Interviewer: The target is an immunoglobulin domain-containing protein from Butyricimonas, possibly a single domain of it: MKKKILFVLVLFFMLAGFDGESRIVEHNGVNLQERFSVDYEAPEIVEKPKVRVSESGNLITMEVRFKGNPAPSVTWYHNLREIIDNAGDRYTIRVFADDYGTITTVLEIENPGLEDDGFYKIRLKNKAGETTATIRLAFGEEV

The starting binder is a nanobody, numbered sequentially along its chain: EVQLVESGGGLVQAGGSLRLSCVASGIDISGDMMAWYRQPPGNERDWVATILGDLTSYADSVKGRFTVSRDNAKNTLYLQMNSLEPEDTATYYCWDDDHEIWGQGTLVTVSS

In silico complex, binder last:
Amino acid sequence: MKKKILFVLVLFFMLAGFDGESRIVEHNGVNLQERFSVDYEAPEIVEKPKVRVSESGNLITMEVRFKGNPAPSVTWYHNLREIIDNAGDRYTIRVFADDYGTITTVLEIENPGLEDDGFYKIRLKNKAGETTATIRLAFGEEV
Amino acid sequence: EVQLVESGGGLVQAGGSLRLSCVASGIDISGDMMAWYRQPPGNERDWVATILGDLTSYADSVKGRFTVSRDNAKNTLYLQMNSLEPEDTATYYCWDDDHEIWGQGTLVTVSS
Repeated sequence: MKKKILFVLVLFFMLAGFDGESRIVEHNGVNLQERFSVDYEAPEIVEKPKVRVSESGNLITMEVRFKGNPAPSVTWYHNLREIIDNAGDRYTIRVFADDYGTITTVLEIENPGLEDDGFYKIRLKNKAGETTATIRLAFGEEV
Repeated sequence: EVQLVESGGGLVQAGGSLRLSCVASGIDISGDMMAWYRQPPGNERDWVATILGDLTSYADSVKGRFTVSRDNAKNTLYLQMNSLEPEDTATYYCWDDDHEIWGQGTLVTVSS
């Protein structure tokens, strides 16, 4: 039995914070952080997450583009359970960067079915902070 | 003080029902992504159900038997558990993903 994905609800929630041991110290009107040339940046999602369903319905991709320094770690969750990169899973996670420091992560779901219904969360984290986004993938009735 | 407090656990016969409550204080859970987890004796904590706004999702093992809901006016998350089985025996925990806090848990024991 083949189930079509008829709508995708994207809930975008950003939790930005200072989550690390970094300090910014100001002395005599001079920002000492700038003098050390350490330019830490908390993760920032730079455009709305994109979800695509292939024409055949056999592949779903979820794409998130972001910046951050140091390069943020990427963790994907399905229903708040970490997606672990194990052999035999239909989920593939890719991470790559362009020449301008924008980083892209993609979650690919092959042959999606009812077991893939749910909430997909990405967590982006570095020493300067973290941010998240959540995508609701729902298997609905035919439009 | 910020906390989540679960209640409603207890001993119930197979086929019975229980309703768990998770009352939040010190935070407003309206609109938060929240979940129920359970930890069977001697096992790891397992995901049960998630709610975000009006949207819900369930683990396969509980789908059709359990219902998660939220009452924003009472600042309370609920888990209605029907058709309970001995395999549902666990300590049930409430999780607020936005605030990253756990409740203390409530024990549910299902006897045959």

Designer: All the structures and binding outcomes here come from computation, and none is a measurement.

Interviewer: How do you rate L52I, in the binder's CDR2?

Designer: Very harmful, by prediction. L52 rests against the target's L11 and F119, and with isoleucine the model finds no convincing way to dock the binder. Both residues are hydrophobic and equal in size, so the trouble may be shape: isoleucine branches right next to the backbone. The starting sequence remains our template.

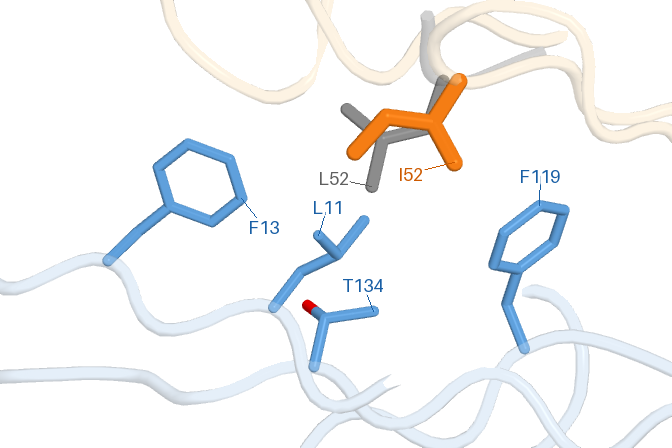
L52I beside target L11, F13, F119 and T134, with the old side chain gray, the new one orange and target residues blue. Only one of the repeated predictions is pictured each time, with dashes for its possible hydrogen bonds; some don't hold up in repeat predictions, and the text doesn't count them.

Interviewer: Tell me what T56I, also in CDR2, does to affinity.

Designer: It leaves predicted affinity about the same, so the template keeps threonine. Position 56 hydrogen-bonds to the target's R136 through its backbone, which isoleucine does equally well.

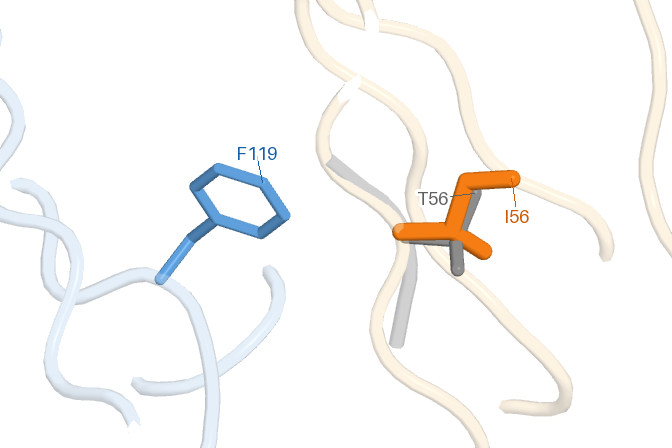
T56I, shown with target F119.

Interviewer: Does L55A, next door, leave binding unchanged?

Designer: Yes, predicted binding is essentially unchanged, and the template stays. L55 lies against the target's L9, L11, F119 and R136, while alanine reaches only F119 and R136. That suggests the leucine's contacts with L9 and L11 contribute little.

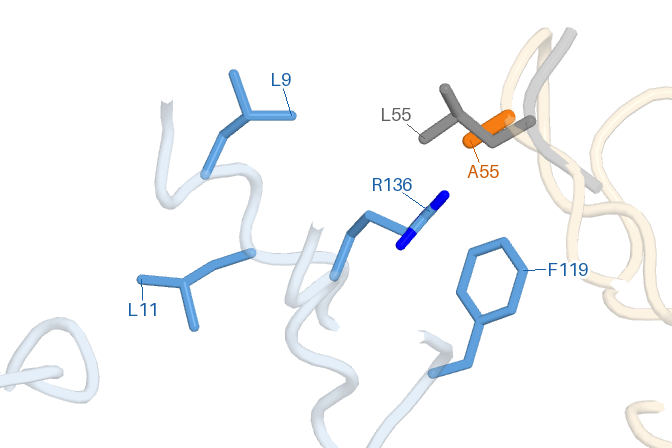
L55A among target L9, L11, F119 and R136.

Interviewer: How does G53Y rank against the template?

Designer: Above it in predicted binding, so Y53 is carried forward. Glycine at this CDR2 position has no lasting contact with the target, whereas tyrosine reaches the target's L11. The ring probably helps by covering hydrophobic surface that glycine leaves open.

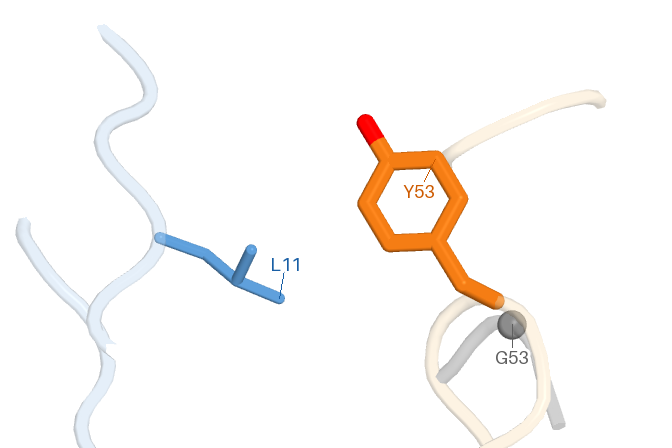
G53Y, shown with target L11.

Interviewer: Does D97W, in CDR3, make the binder bind better?

Designer: No, it is predicted to bind far worse, and we keep aspartate. D97 touches the target's L80 and forms a salt bridge with its K121. With tryptophan, no reliable complex emerges. The mutation both removes a charge and adds bulk, and this design alone cannot separate the two.

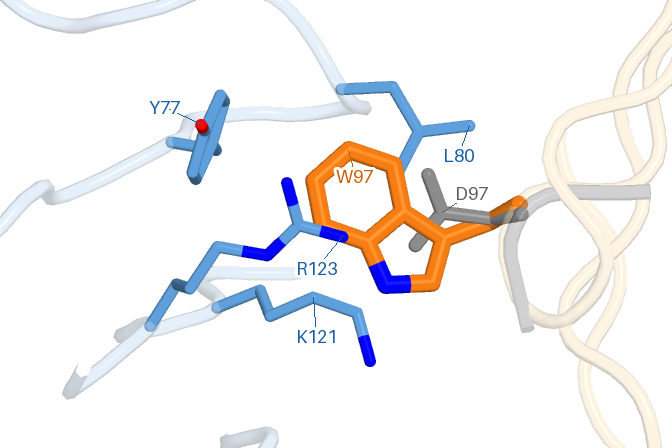
D97W with target Y77, L80, K121 and R123.

Interviewer: How would you rate the neighboring mutation, D98L?

Designer: Most likely neutral, the model says, so it isn't adopted. D98 only grazes the target's F13, and leucine finds no steady partner. A hydrophobic side chain has little to offer unless it actually settles against the target.

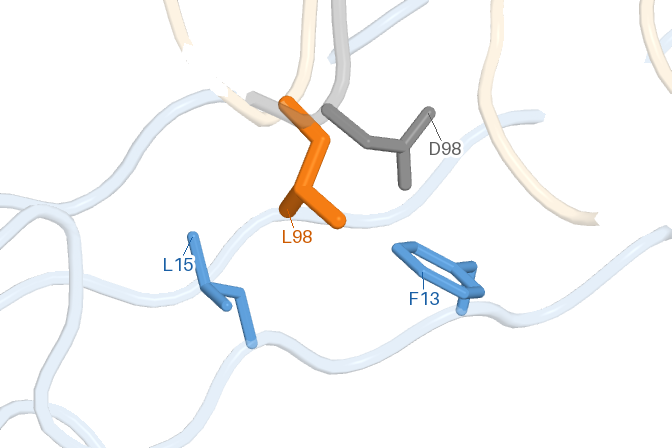
D98L, shown with target F13 and L15.

Interviewer: What does T50L, in CDR2, do to affinity?

Designer: It raises predicted affinity, and L50 joins Y53 in the template. Threonine touches only the target's F119, while leucine spans N79, L80 and F119. The binder's L52 and Y53 also pick up contact with the target's F13. The longer, nonpolar side chain plausibly fills the space between L80 and F119 more snugly.

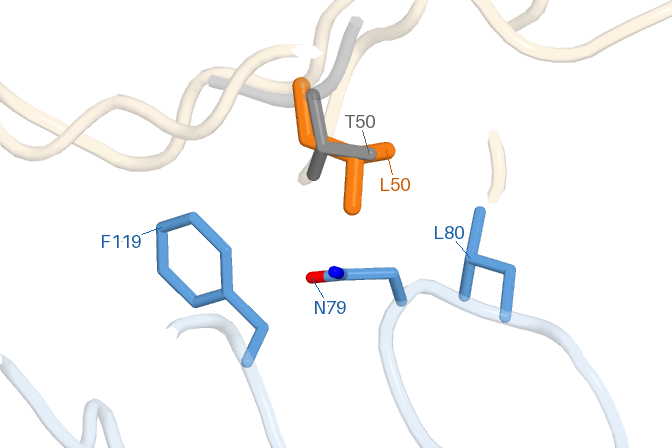
T50L with target N79, L80 and F119.

Interviewer: Is binding unchanged if that position then takes L50Y?

Designer: No, predicted binding falls sharply, so leucine stays. In place of leucine's fit against the target's N79, L80 and F119, there is no trustworthy docking at all. I infer that the space is too tight for a rigid aromatic ring.

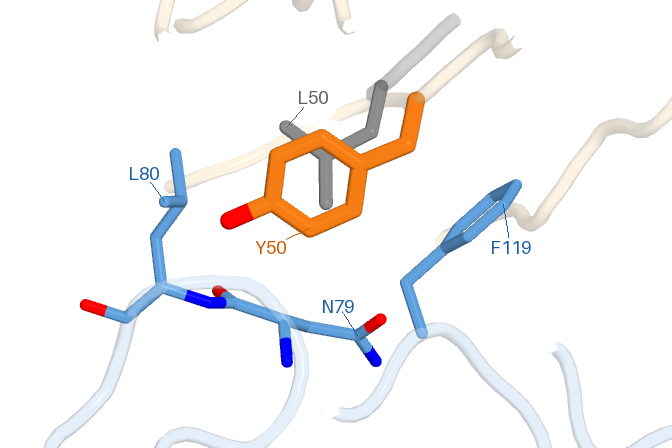
L50Y with target N79, L80 and F119.

Interviewer: Where does T56Y rank against the template?

Designer: Level with it in the predictions, so we keep threonine. The backbone hydrogen bond to the target's R136 survives, as it does with isoleucine, which fits a position whose side chain matters little. The binder's L52 and Y53 lose the target's F13, and its L55 loses L11, at no evident cost.

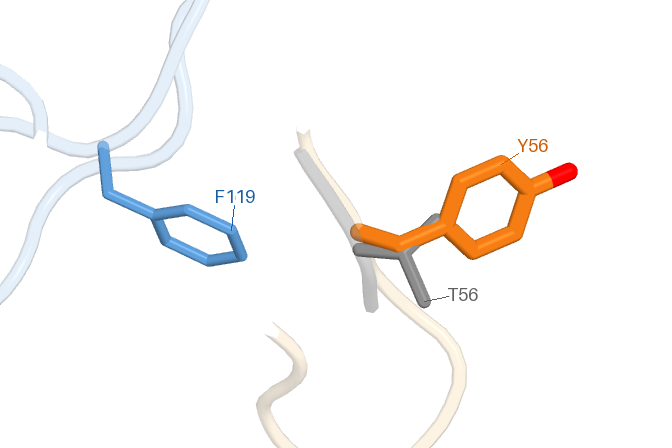
T56Y, shown with target F119.

Interviewer: Does L55Y improve binding?

Designer: No, modelled binding stays about the same, and so does the template. Tyrosine keeps leucine's contacts with the target's L11 and F119 but gives up L9 and R136, while the binder's Y53 slips off F13. Since alanine is also tolerated, position 55 seems permissive about size.

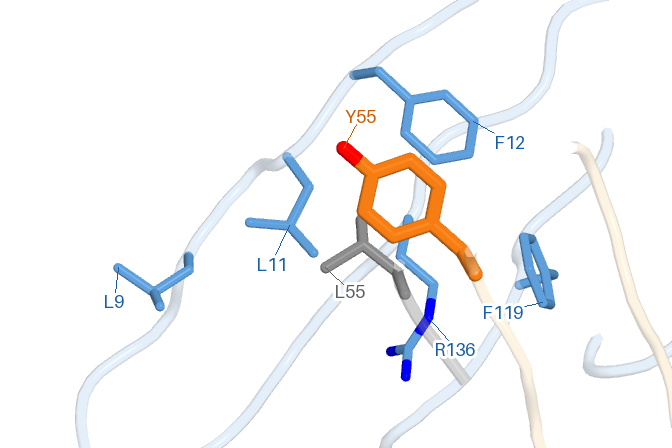
L55Y among target L9, L11, F12, F119 and R136.

Interviewer: How do you rate D97Q?

Designer: Very harmful in the model, so D97 stays. Where aspartate meets the target's L80 and pairs with K121, glutamine yields no dependable complex. Glutamine is polar and much smaller than tryptophan, yet fares as badly. Both lack the negative charge, which points to the salt bridge, though aspartate's short length may matter too.

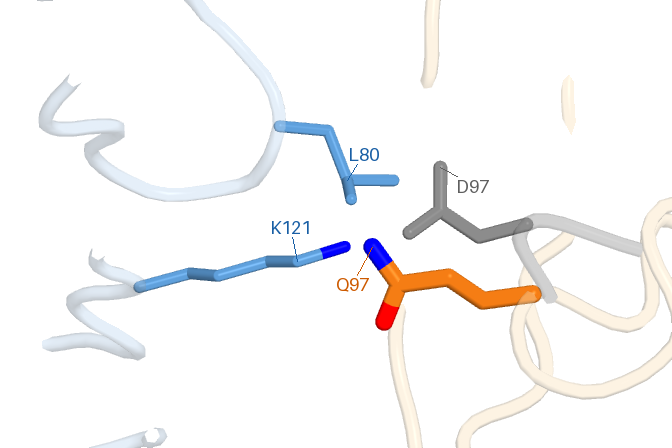
D97Q with target L80 and K121.

Interviewer: Tell me what S57V, in CDR2, does to affinity.

Designer: Predicted affinity rises, and V57 enters the template alongside L50 and Y53. Serine hydrogen-bonds to the target's N79 and touches F119. Valine gives up that bond and nestles against G118, F119 and R136. In the binder's framework, Y37 now leans on the target's L80, and W47 gains contact with R81 and a hydrogen bond to the backbone of N79. Nonpolar contact, perhaps with better seating of the framework, appears to outweigh serine's bond.

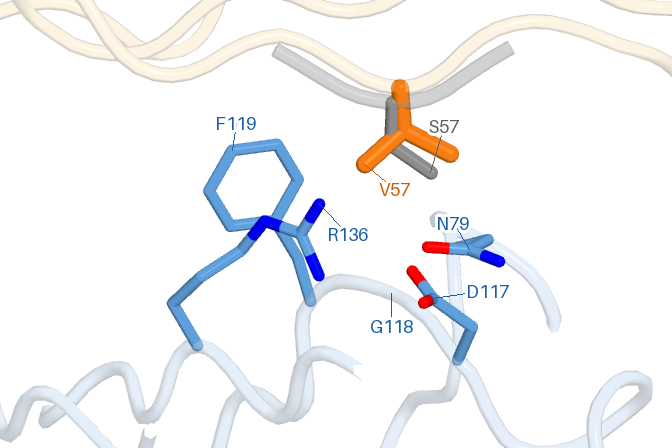
S57V with target N79, D117, G118, F119 and R136.

Interviewer: Does L52F leave binding where it is?

Designer: Yes, as far as the prediction goes, and we keep leucine. In this template L52 contacts the target's L11, F119 and T134, and phenylalanine does the same. The binder's D98 gains a salt bridge to the target's K121, while its T56 loses the backbone bond to R136. Like leucine, phenylalanine has no branch next to the backbone, which supports the shape explanation for isoleucine, although that mutation was made in an earlier template.

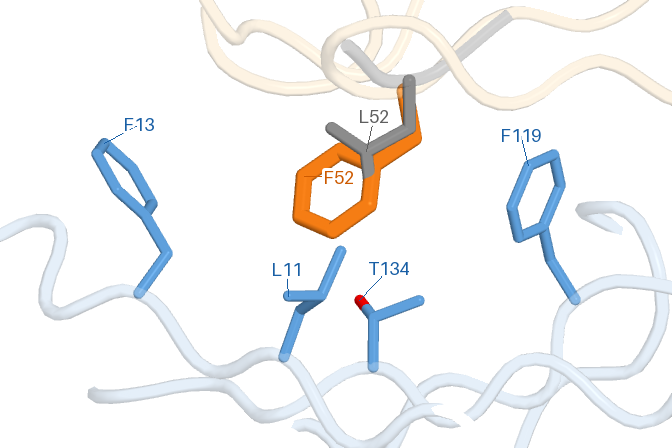
L52F beside target L11, F13, F119 and T134.

Interviewer: How should M33V, in CDR1, be ranked?

Designer: Below the template in predicted binding, so methionine stays. M33 reaches the target's F119, whereas valine loses it and merely brushes L80 and T134. Valine is hydrophobic too, but probably too short to reach the ring.

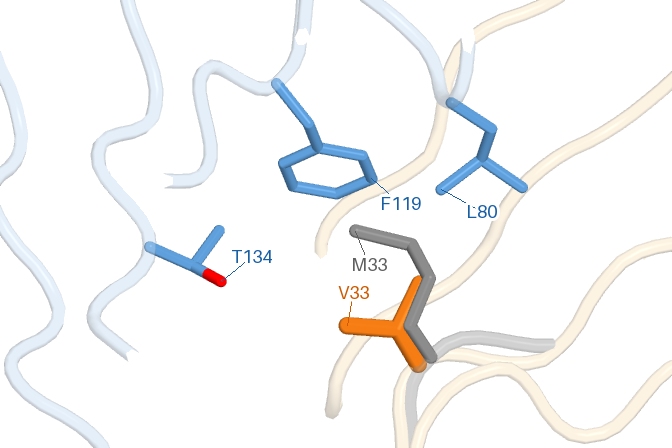
M33V with target L80, F119 and T134.

Interviewer: Does L50R make it a better binder?

Designer: No, it is expected to bind far worse, and L50 is retained. Leucine's contacts with the target's N79, L80 and F119 give way to a complex the model cannot place with any certainty. Arginine would put a long, charged side chain in a largely nonpolar space. Together with tyrosine, it suggests a site with room for leucine and little more.

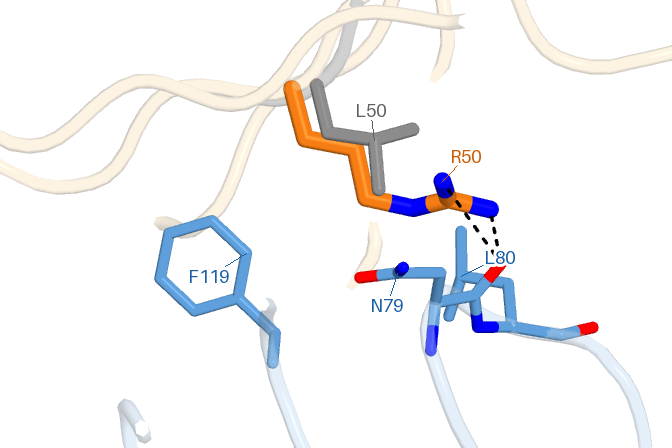
L50R with target N79, L80 and F119.

Interviewer: What is your rating of V57N?

Designer: Most likely harmful, going by the prediction, so valine stays. Asparagine hydrogen-bonds to the target's N79, as serine does, and still touches F119, but it loses G118 and R136. The binder's Y37 also comes off the target's L80, and its E100 moves near the like-charged E130. Both polar residues make that bond and both trail valine, so nonpolar contact seems worth more here.

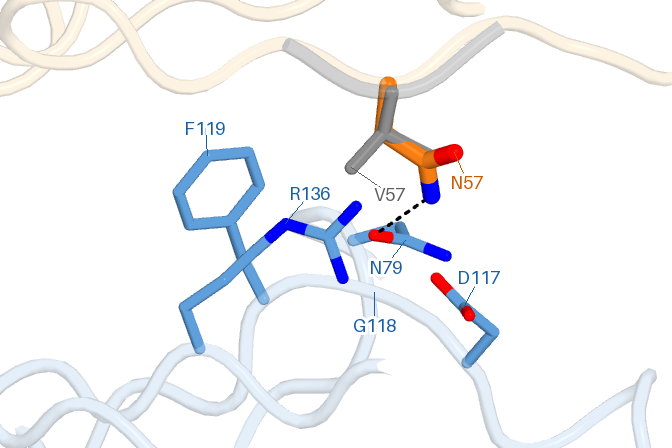
V57N with target N79, D117, G118, F119 and R136.

Interviewer: And what does M33L do to affinity?

Designer: It leaves computed affinity about the same, so the template keeps methionine. Leucine preserves the contact with the target's F119 and adds L80. Elsewhere, the binder's D98 gains a salt bridge to the target's K121, and its Y53 loses F13. Methionine and leucine both reach F119 and valine does not, which suggests that reach is what counts.

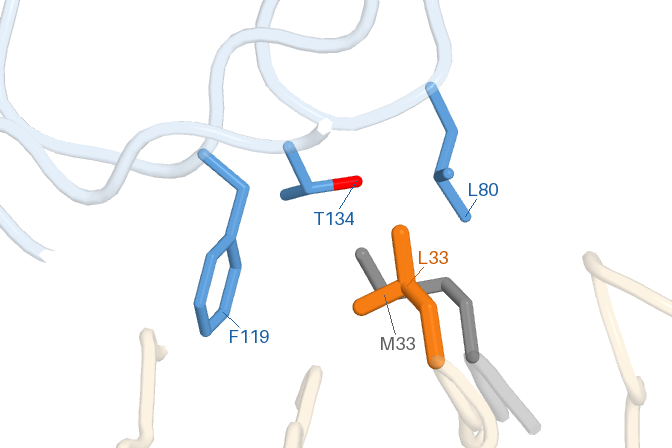
M33L with target L80, F119 and T134.

Interviewer: Which design comes out best overall?

Designer: The one carrying T50L/G53Y/S57V. It is predicted to bind far better than the starting nanobody, and its interface is modelled with confidence.

Its sequence is: EVQLVESGGGLVQAGGSLRLSCVASGIDISGDMMAWYRQPPGNERDWVALILYDLTVYADSVKGRFTVSRDNAKNTLYLQMNSLEPEDTATYYCWDDDHEIWGQGTLVTVSS

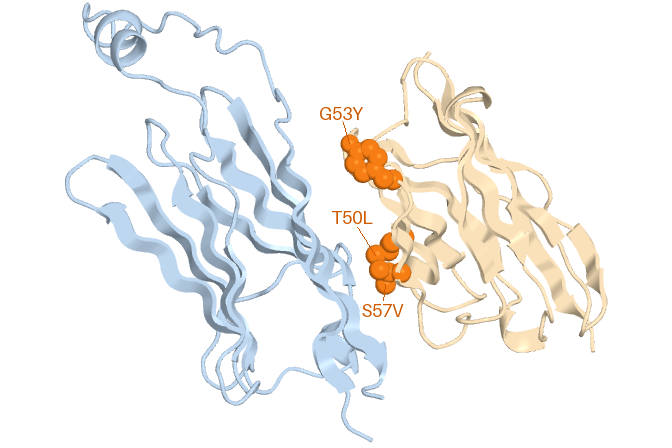
The whole final complex, with the target pale blue, the binder pale orange and the side chains that differ from the start as orange spheres.

Interviewer: So what does this target want from a binder?

Designer: The predictions favor close hydrophobic cover around the target's F119, which the binder's M33, L50, L52, L55 and V57 all touch. Position 33 does best with the reach of methionine or leucine. Position 50 favors leucine, bridging to the target's N79 and L80. Position 52 accepts leucine or phenylalanine, and position 57 prefers valine to a polar side chain. Tyrosine at 53 extends the cover toward the target's L11 or F13, the latter in the final design.

Around that core, the predictions favor keeping the binder's D97 paired with the target's K121. The binder's E100 also pairs with the target's R123, and its framework residues Y37, D46 and W47 engage the target's loop from N79 to R81, though no mutation tests these directly. Positions 55, 56 and 98 tolerate the substitutions tried, without gain.

The changes to avoid, on these predictions, are a bulky or charged residue at 50, isoleucine at 52, a side chain as short as valine at 33, a polar one at 57, and loss of the aspartate at 97.